# Editing a minibinder against a MaoC-like protein

The target is a MaoC-like domain-containing protein from Actinomycetes, and the sequence shown may be a single domain of it.

Target sequence: MTAAAPGETSSTPPVEVTQPLIDGLVGLGGYTHPLFNPGPREWAEGARAPMPGQGILLLMGGLVEQSGLLDHAIALVELREVRFRKMVKAGTTLHVELTPGESRETSGGKVIQHYRWVAVDGAGDHVVEATALMLVRPA

The site combines helical stretches with neighbouring loops. Facing it is a 68-residue minibinder with two helices.

Starting binder: NNGKRMPLEEFIRRWDVLYQRLKALRRQYAEALARRGGAAEAARLNAQQEQVRRDMEELYQEYVASQQ

Folding the sequences together gives this model.
Amino acid sequence: MTAAAPGETSSTPPVEVTQPLIDGLVGLGGYTHPLFNPGPREWAEGARAPMPGQGILLLMGGLVEQSGLLDHAIALVELREVRFRKMVKAGTTLHVELTPGESRETSGGKVIQHYRWVAVDGAGDHVVEATALMLVRPA
Amino acid sequence: NNGKRMPLEEFIRRWDVLYQRLKALRRQYAEALARRGGAAEAARLNAQQEQVRRDMEELYQEYVASQQ
């Protein structure tokens, strides 16, 4: 799979956010905040932890990598203007829309490529928006 | 069926037992990750956490079923 043309939006395959995935990430991330650790009375009413926003960022990276769109990338250098637009609960399906932007050469002969990254749910709503700056090998 | 209904306080008590186990496993997992060479133990502890989370979900389903 080759890199997307400048300005063209590519989409990844979707992933379902499950409660086991959320709970695993809450544990791995060491989250103790009550939002991510509902008590027994909340549990009895059916409450469960939502996906942490940083968990969505992690999934976005994995989805983009699996799509092959980063095959020439060396490193993620920066995430800019990260916005968390919508809470994600178990049962949500997410995919990533990726749009290449400007690029420029570094002093070391590599390229900094900008990408707009948007996580989109099954209703078509933006869940997370960010600009990713990737260090890539030259075309 | 009132003869099989689980009171909320019983649900809370059983939930608390499982949750204390989960918290202990989370601490042990964090400690294993911090150790050089602790990856295999961390994987085992992660699997144990998954089992406790399944047990908590099963308890919830038992509670809900008992309310019908």

On the target, the helical parts of the site include D23, G24, G27 and L28, followed by P40, R41, W43 and A44. The loops contribute G30 to T32, N37 to G39, G46 and R48. Each mutant is made from the best design so far, called the incumbent, and compared with it. All structures and outcomes here come from computed models of the interface, with nothing measured in a laboratory.

## E50→L

Binder E50, on the second helix, has no steady contact with the target. What happens when it becomes leucine?

The result is a predicted gain, and this mutant becomes the incumbent. L50 rests against target D23. The edit probably helps by removing a negative charge near that aspartate while supplying a side chain that can lie along it.

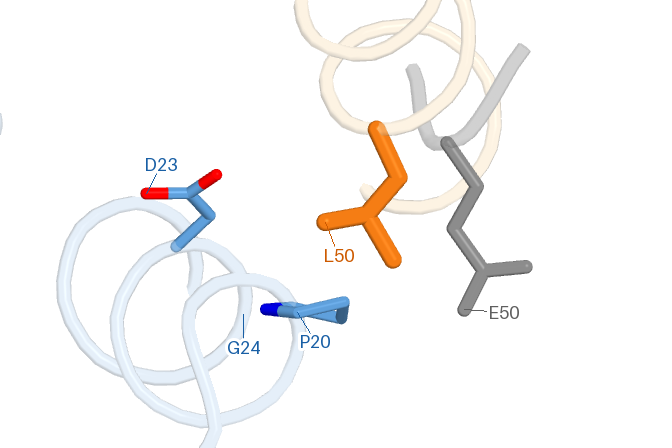
E50→L is shown near target P20, D23 and G24, with the old side chain gray, the new one orange and target residues blue. Only one of the repeated predictions is pictured each time, with dashes for its possible hydrogen bonds; the description keeps to bonds found in a majority of the models.

## F11→W

On the first helix, binder F11 sits against target P40, W43 and A44. How does tryptophan fare there?

It brings a large predicted loss. W11 keeps those neighbours and adds a hydrogen bond to the backbone of target P40, but binder Y60 loses touch with target G46. The larger ring may disturb the surrounding fit by more than a hydrogen bond can repay.

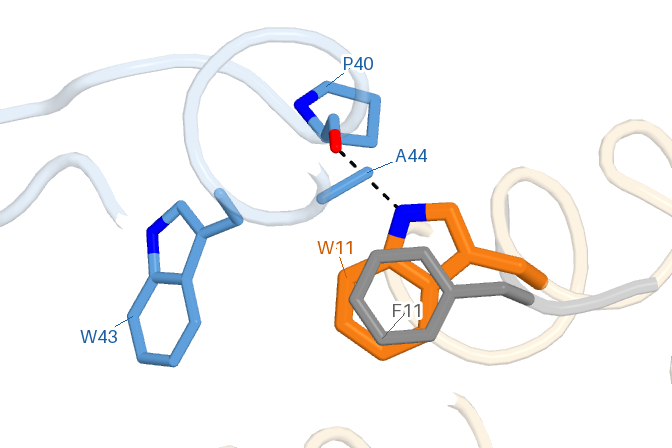
F11→W is shown with target P40, W43 and A44.

## Y60→K

Binder Y60, on the second helix, spans target W43, A44, G46 and R48. What does lysine do in its place?

A loss is predicted. K60 touches only target W43, and the pose shifts. Binder E57 ends up near the like charge of target D23, binder M56 leaves target W43, and binder R26 loses its hydrogen bond to target N37. A narrow, flexible chain probably cannot seat the binder as the broad ring does.

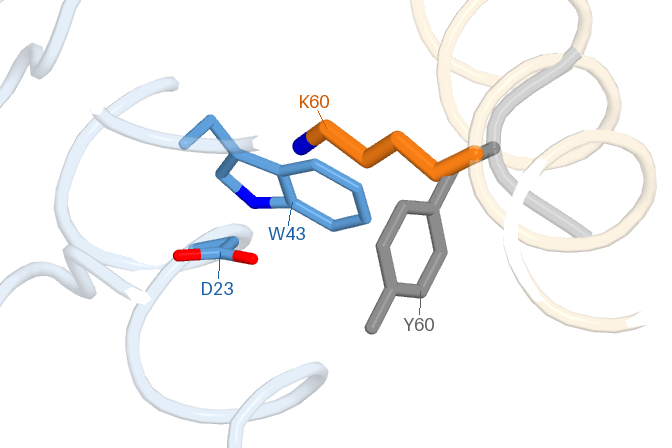
Y60→K is shown with target D23 and W43, the old binder laid onto the new pose.

## E57→R

Binder E57, on the second helix, forms a salt bridge with target R48. What if arginine reverses its charge?

The predicted loss is large. The mutant cannot be placed reliably on the target, so its contacts are unknown. A likely cause is that attraction to target R48 gives way to repulsion between positive side chains.

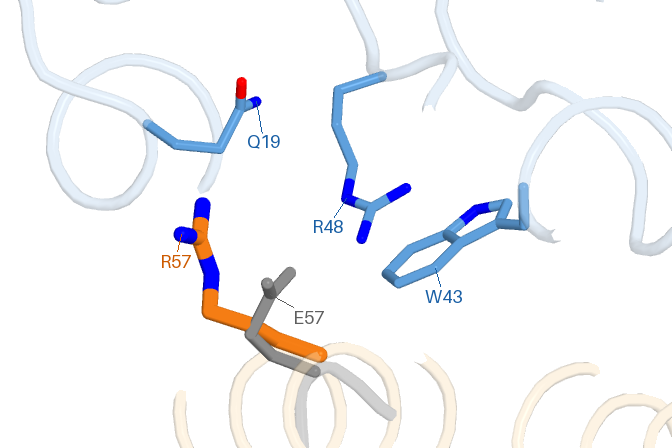
The E57→R mutant is laid onto the earlier pose beside target Q19, W43 and R48.

## M56→F

What follows when phenylalanine replaces binder M56, which reaches from the second helix to target W43?

This mutant suffers a large predicted loss. F56 still meets target W43, but the hydrogen bond from binder R26 to target N37 disappears, as does the contact of binder Y60 with target A44. A rigid ring may force adjustments that flexible methionine avoids.

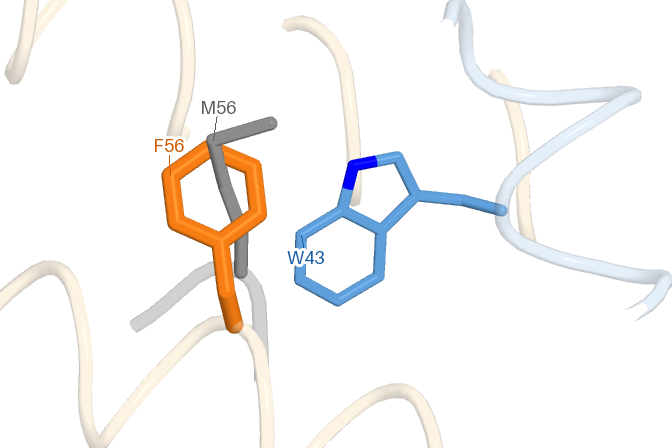
M56→F is shown beside target W43.

## W15→V

Binder W15, on the first helix, covers target G39, P40 and W43. How does the much smaller valine compare?

Valine gives a large predicted loss. It retains target P40 and W43, and binder D16 and Y19 also reach target P40. However, binder F11 and I12 both leave that proline, and F11 parts from target W43 too. A short, branched side chain may support the neighbouring contacts poorly, and valine is also a weak helix former.

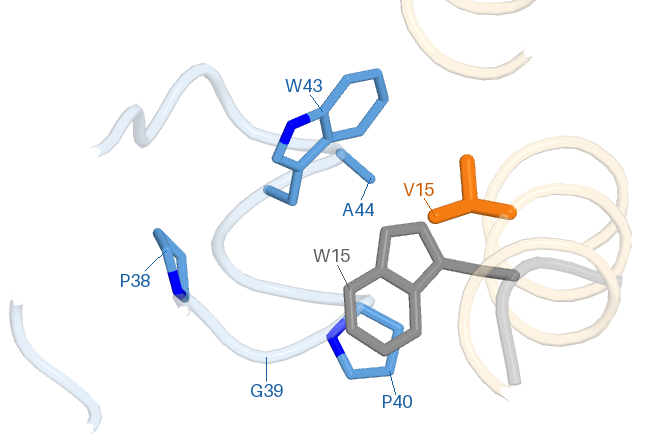
W15→V is shown with target P38, G39, P40, W43 and A44.

## Y60→L

Suppose leucine replaces binder Y60, whose ring lies across target W43, A44, G46 and R48. What is the effect?

The outcome is a large predicted loss, and no dependable binding arrangement emerges. Hydrophobic character alone seems insufficient here, perhaps because leucine lacks the reach and flat face of tyrosine.

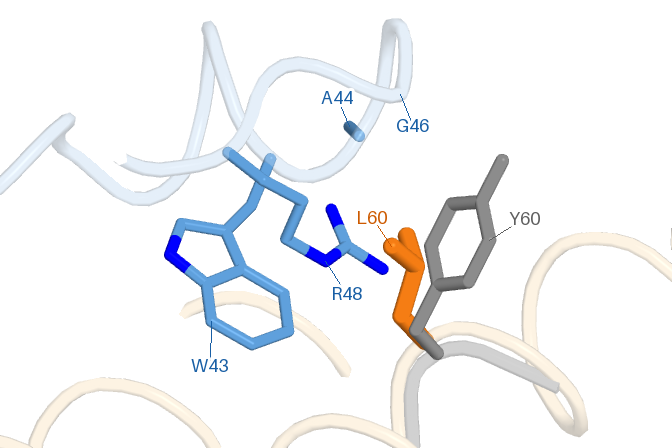
The Y60→L mutant is laid onto the earlier pose beside target W43, A44, G46 and R48.

## Y60→E

What about glutamate in place of the same binder tyrosine, next to target W43, A44, G46 and R48?

Here too the predicted loss is large. E60 touches only target W43 and forms no salt bridge with target R48. Binder W15 comes away from target G39 and W43, and binder R53 from target D23. Losing the ring appears to loosen both helices, and a nearby opposite charge does not guarantee a pairing.

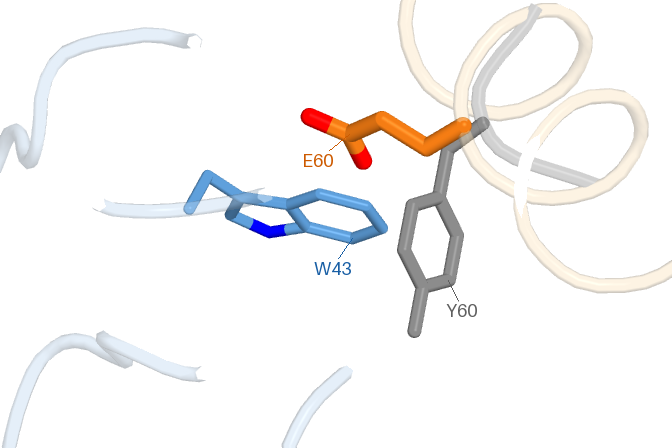
Y60→E is shown with target W43, the old binder laid onto the new pose.

## Y29→W

Binder Y29, on the first helix, leans on target L28 and hydrogen bonds to its backbone. What comes of tryptophan here?

The prediction is essentially unchanged, so the incumbent keeps tyrosine. W29 contacts target L28 and G30 but lacks the hydrogen bond. The wider ring may roughly make up for the missing polar interaction.

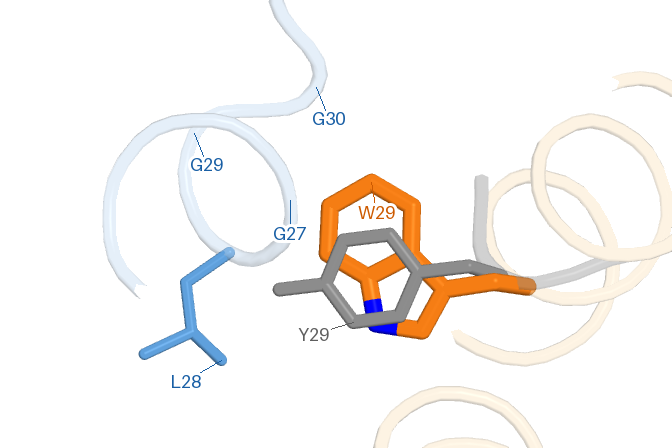
Y29→W is shown with target G27, L28, G29 and G30.

## Y60→M

How does methionine do as a replacement for binder Y60 against target W43, A44, G46 and R48?

It produces a large predicted loss, with the binder's placement left uncertain. Lysine, leucine, glutamate and methionine all fall short of tyrosine, which suggests that this patch favors its broad aromatic shape. The contacts do not explain why lysine costs the least.

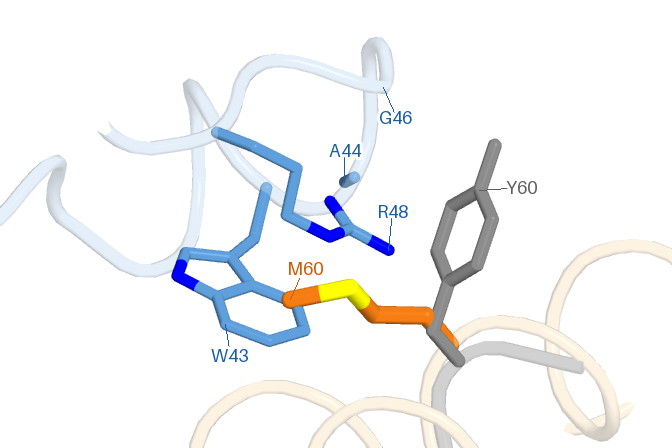
The Y60→M mutant is laid onto the earlier pose beside target W43, A44, G46 and R48.

## N46→L

Binder N46, on the second helix, only grazes target G27 and L28. What changes with leucine?

A predicted gain follows, and L46 joins L50 in the incumbent. The new leucine settles against target G27 and L28, while binder L50 now also reaches target G24. A nonpolar side chain probably suits this surface, where glycines leave the target helix open to close approach beside a leucine.

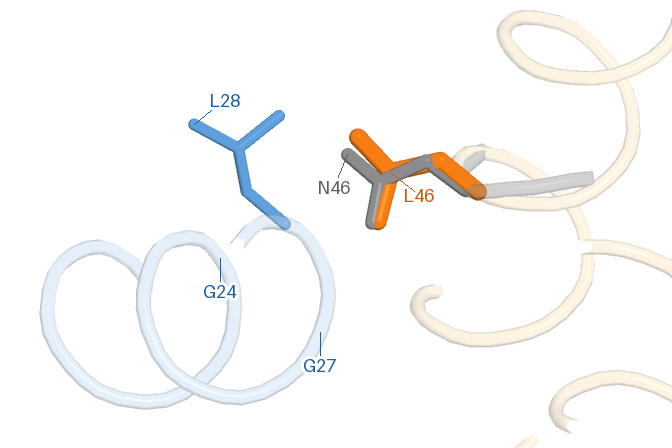
N46→L is shown with target G24, G27 and L28.

## L8→R

Early in the first helix, binder L8 makes only glancing contact with target R41 and A44. What does arginine bring?

It brings a large predicted loss. R8 forms a salt bridge with target E45, while binder E57 loses a contact it has in the incumbent with target W43. These changes do not readily explain so large an effect, though positive charge near target R41 may contribute.

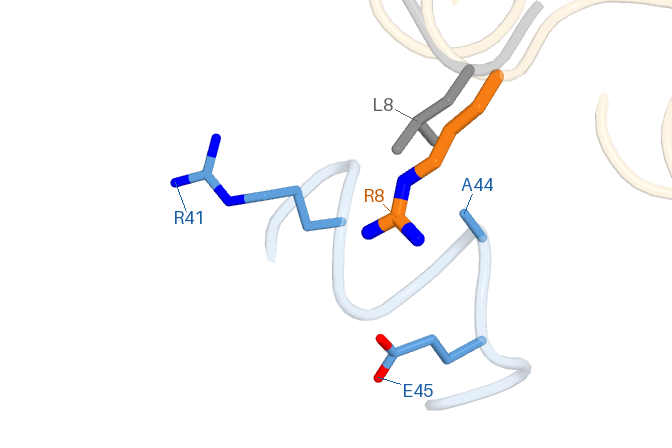
L8→R is shown with target R41, A44 and E45.

## E57→W

In the incumbent, binder E57 touches target W43 and pairs with the charge of target R48. What if it becomes tryptophan?

A large loss is predicted. W57 contacts target Q19, P20, W43 and R48, and binder R53 and R54 also reach target P20. Yet the salt bridge is gone, along with the hydrogen bonds from binder R26 to target N37 and from binder Y29 to target L28. Together with the arginine mutant, this suggests that the charge pair matters more than extra contact area.

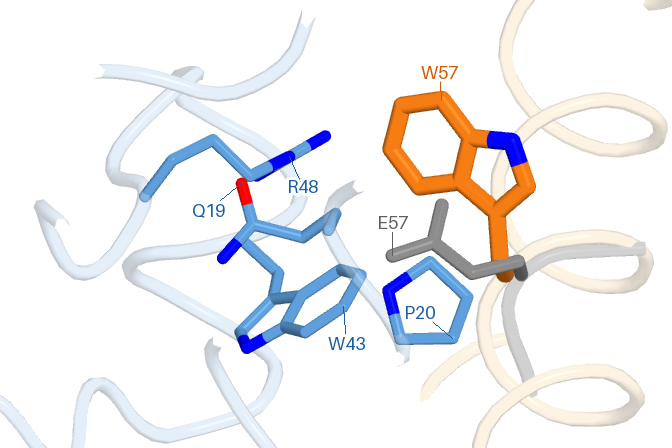
E57→W is shown with target Q19, P20, W43 and R48, the old binder laid onto the new pose.

## F11→N

How does the design respond when small, polar asparagine replaces binder F11 against target P40, W43 and A44?

The response is a large predicted loss. N11 retains only target P40. Binder W15 and Y19 pick up target P38 and N37 respectively, but binder L50, E57 and Y60 all shed contacts. Asparagine probably leaves too much of this nonpolar patch uncovered, with effects that reach the other helix.

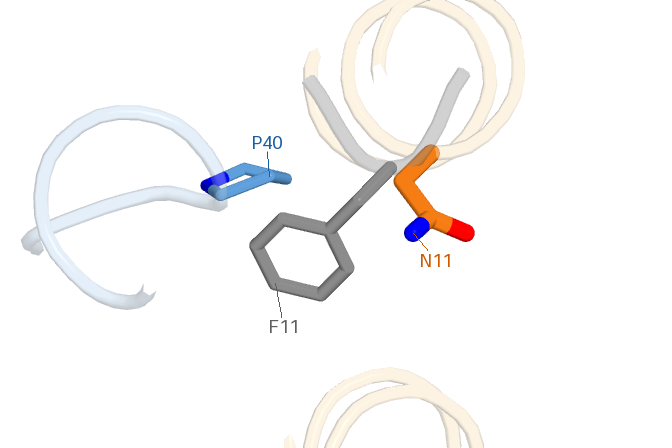
F11→N is shown with target P40, the old binder laid onto the new pose.

## W15→M

Binder W15 lies over target G39, P40 and W43. What happens with methionine in that position?

This is a predicted gain, and M15 is carried forward with L46 and L50. It contacts target P40 and W43, while binder D16 reaches target P40 and binder Y19 reaches target G39 and P40. Some contacts lapse: binder I12 with target P40, binder E57 with target W43, and binder Y60 with target A44.

Valine draws in the same neighbours, so those additions alone cannot explain the gain. Methionine is longer, more flexible and better suited to a helix, and it may fill the space in a way that lets binder F11 stay against target W43.

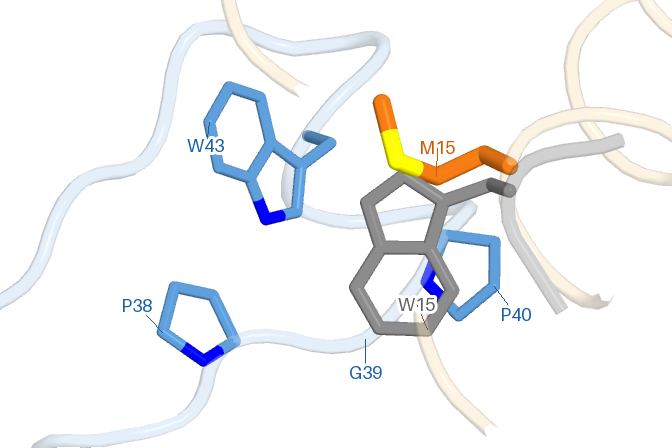
W15→M is shown with target P38, G39, P40 and W43.

## M56→I

Binder M56 rests on target W43. What does isoleucine, of similar size, do there?

The mutant shows a large predicted loss and has no trustworthy pose. Since phenylalanine also fares badly, the position seems to need more than a hydrophobic residue. Methionine's unbranched chain may bend against the target tryptophan as neither replacement can.

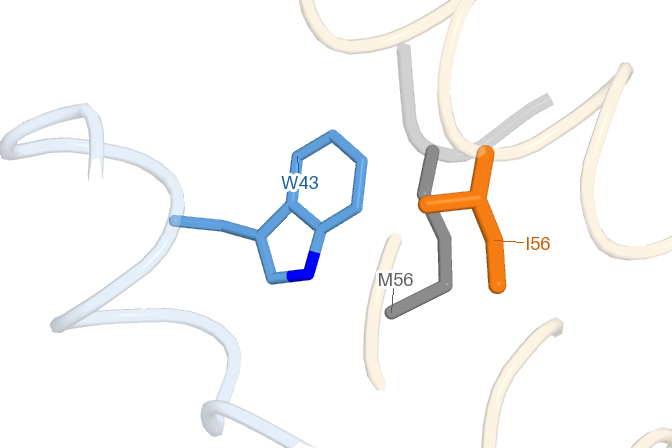
M56→I is shown beside target W43.

## I12→D

Binder I12, on the first helix, now lies against target R41. What results from putting aspartate there?

The result is a large predicted loss. D12 does form a salt bridge with target R41, but binder D16 loses contact with target P40. An exposed charge pair may be worth less than isoleucine's nonpolar contact. Aspartate could also weaken the helix or repel binder D16, one turn away.

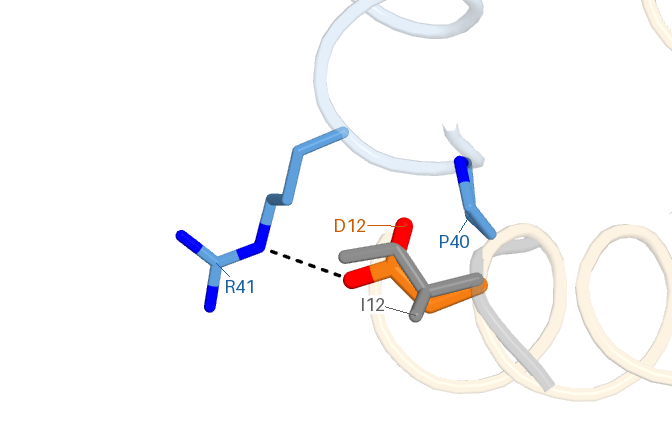
I12→D is shown with target P40 and R41.

## R26→Q

In the incumbent, binder R26 on the first helix runs along target G30, Y31 and T32, hydrogen bonding to the backbone of G30 and Y31. How does glutamine compare?

Glutamine yields a predicted gain and enters the incumbent. Q26 touches target T32 and hydrogen bonds to target N37, the partner arginine has in the starting design. Binder Y19 also gains contact with target N37. The shorter, neutral amide plausibly fits this loop more comfortably, even without the backbone bonds.

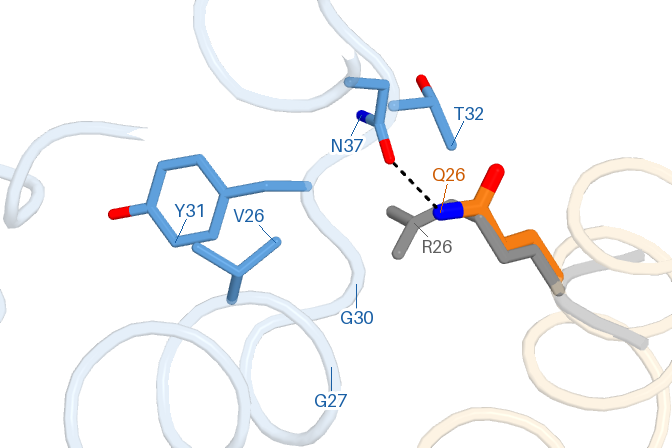
R26→Q is shown with target V26, G27, G30, Y31, T32 and N37.

## F11→P

Binder F11 now contacts target W43 and A44. What is the effect of proline?

Proline leads to a predicted loss, so phenylalanine stays. P11 touches only target A44. Binder M15 and Y60 gain contact with that alanine while binder Y63 loses it, and Y60 also leaves target W43. Reduced cover of the target tryptophan is a likely cause, though the contacts do not show why proline costs less than asparagine or tryptophan.

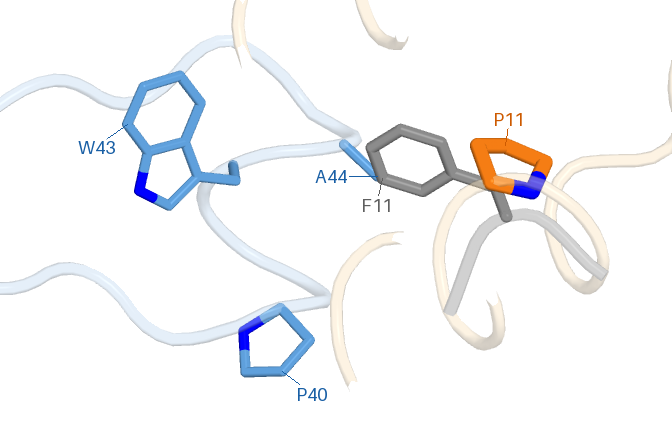
F11→P is shown with target P40, W43 and A44.

## W15→M + R26→Q + N46→L + E50→L

The best design of the series combines these edits. It shows a large predicted gain over the start, and its interface is modelled with confidence.

Final binder: NNGKRMPLEEFIRRMDVLYQRLKALQRQYAEALARRGGAAEAARLLAQQLQVRRDMEELYQEYVASQQ

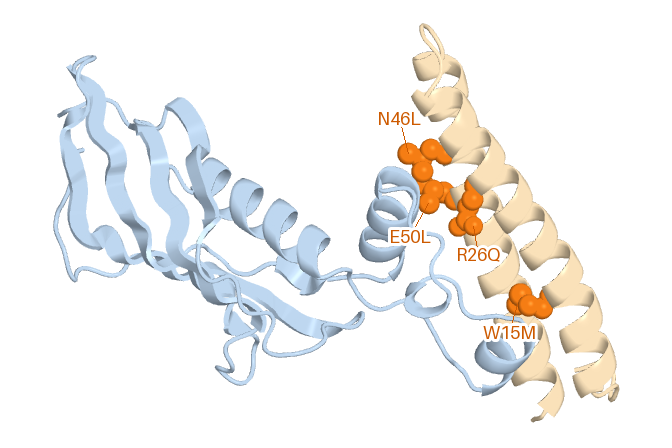
The final complex is shown with the target pale blue, the binder pale orange and the side chains that differ from the start as orange spheres.

## What does this target want from a binder?

The predictions favor a closely fitted, largely nonpolar cover over target P40, W43 and A44. The binder supplies aromatic rings at F11 and Y60, flexible methionines at 15 and 56, and isoleucine at 12, with Y19 and Y63 adding contacts. Beside this cluster, they favor an acidic residue at binder position 57 to pair with target R48.

Elsewhere, the models prefer leucines at binder positions 46 and 50, against the target helix from D23 to L28, and a neutral amide at binder position 26 to hydrogen bond with target N37. Binder position 29 accepts tyrosine and tryptophan about equally.

On the binder, the predictions argue against removing the rings at 11 and 60, enlarging the ring at 11, using valine at 15, putting a branched or aromatic side chain at 56, and giving up the negative charge at 57. They also disfavor arginine at 8 and aspartate at 12, although each forms a salt bridge. A new contact is best judged together with what the edit removes and how the rest of the interface responds.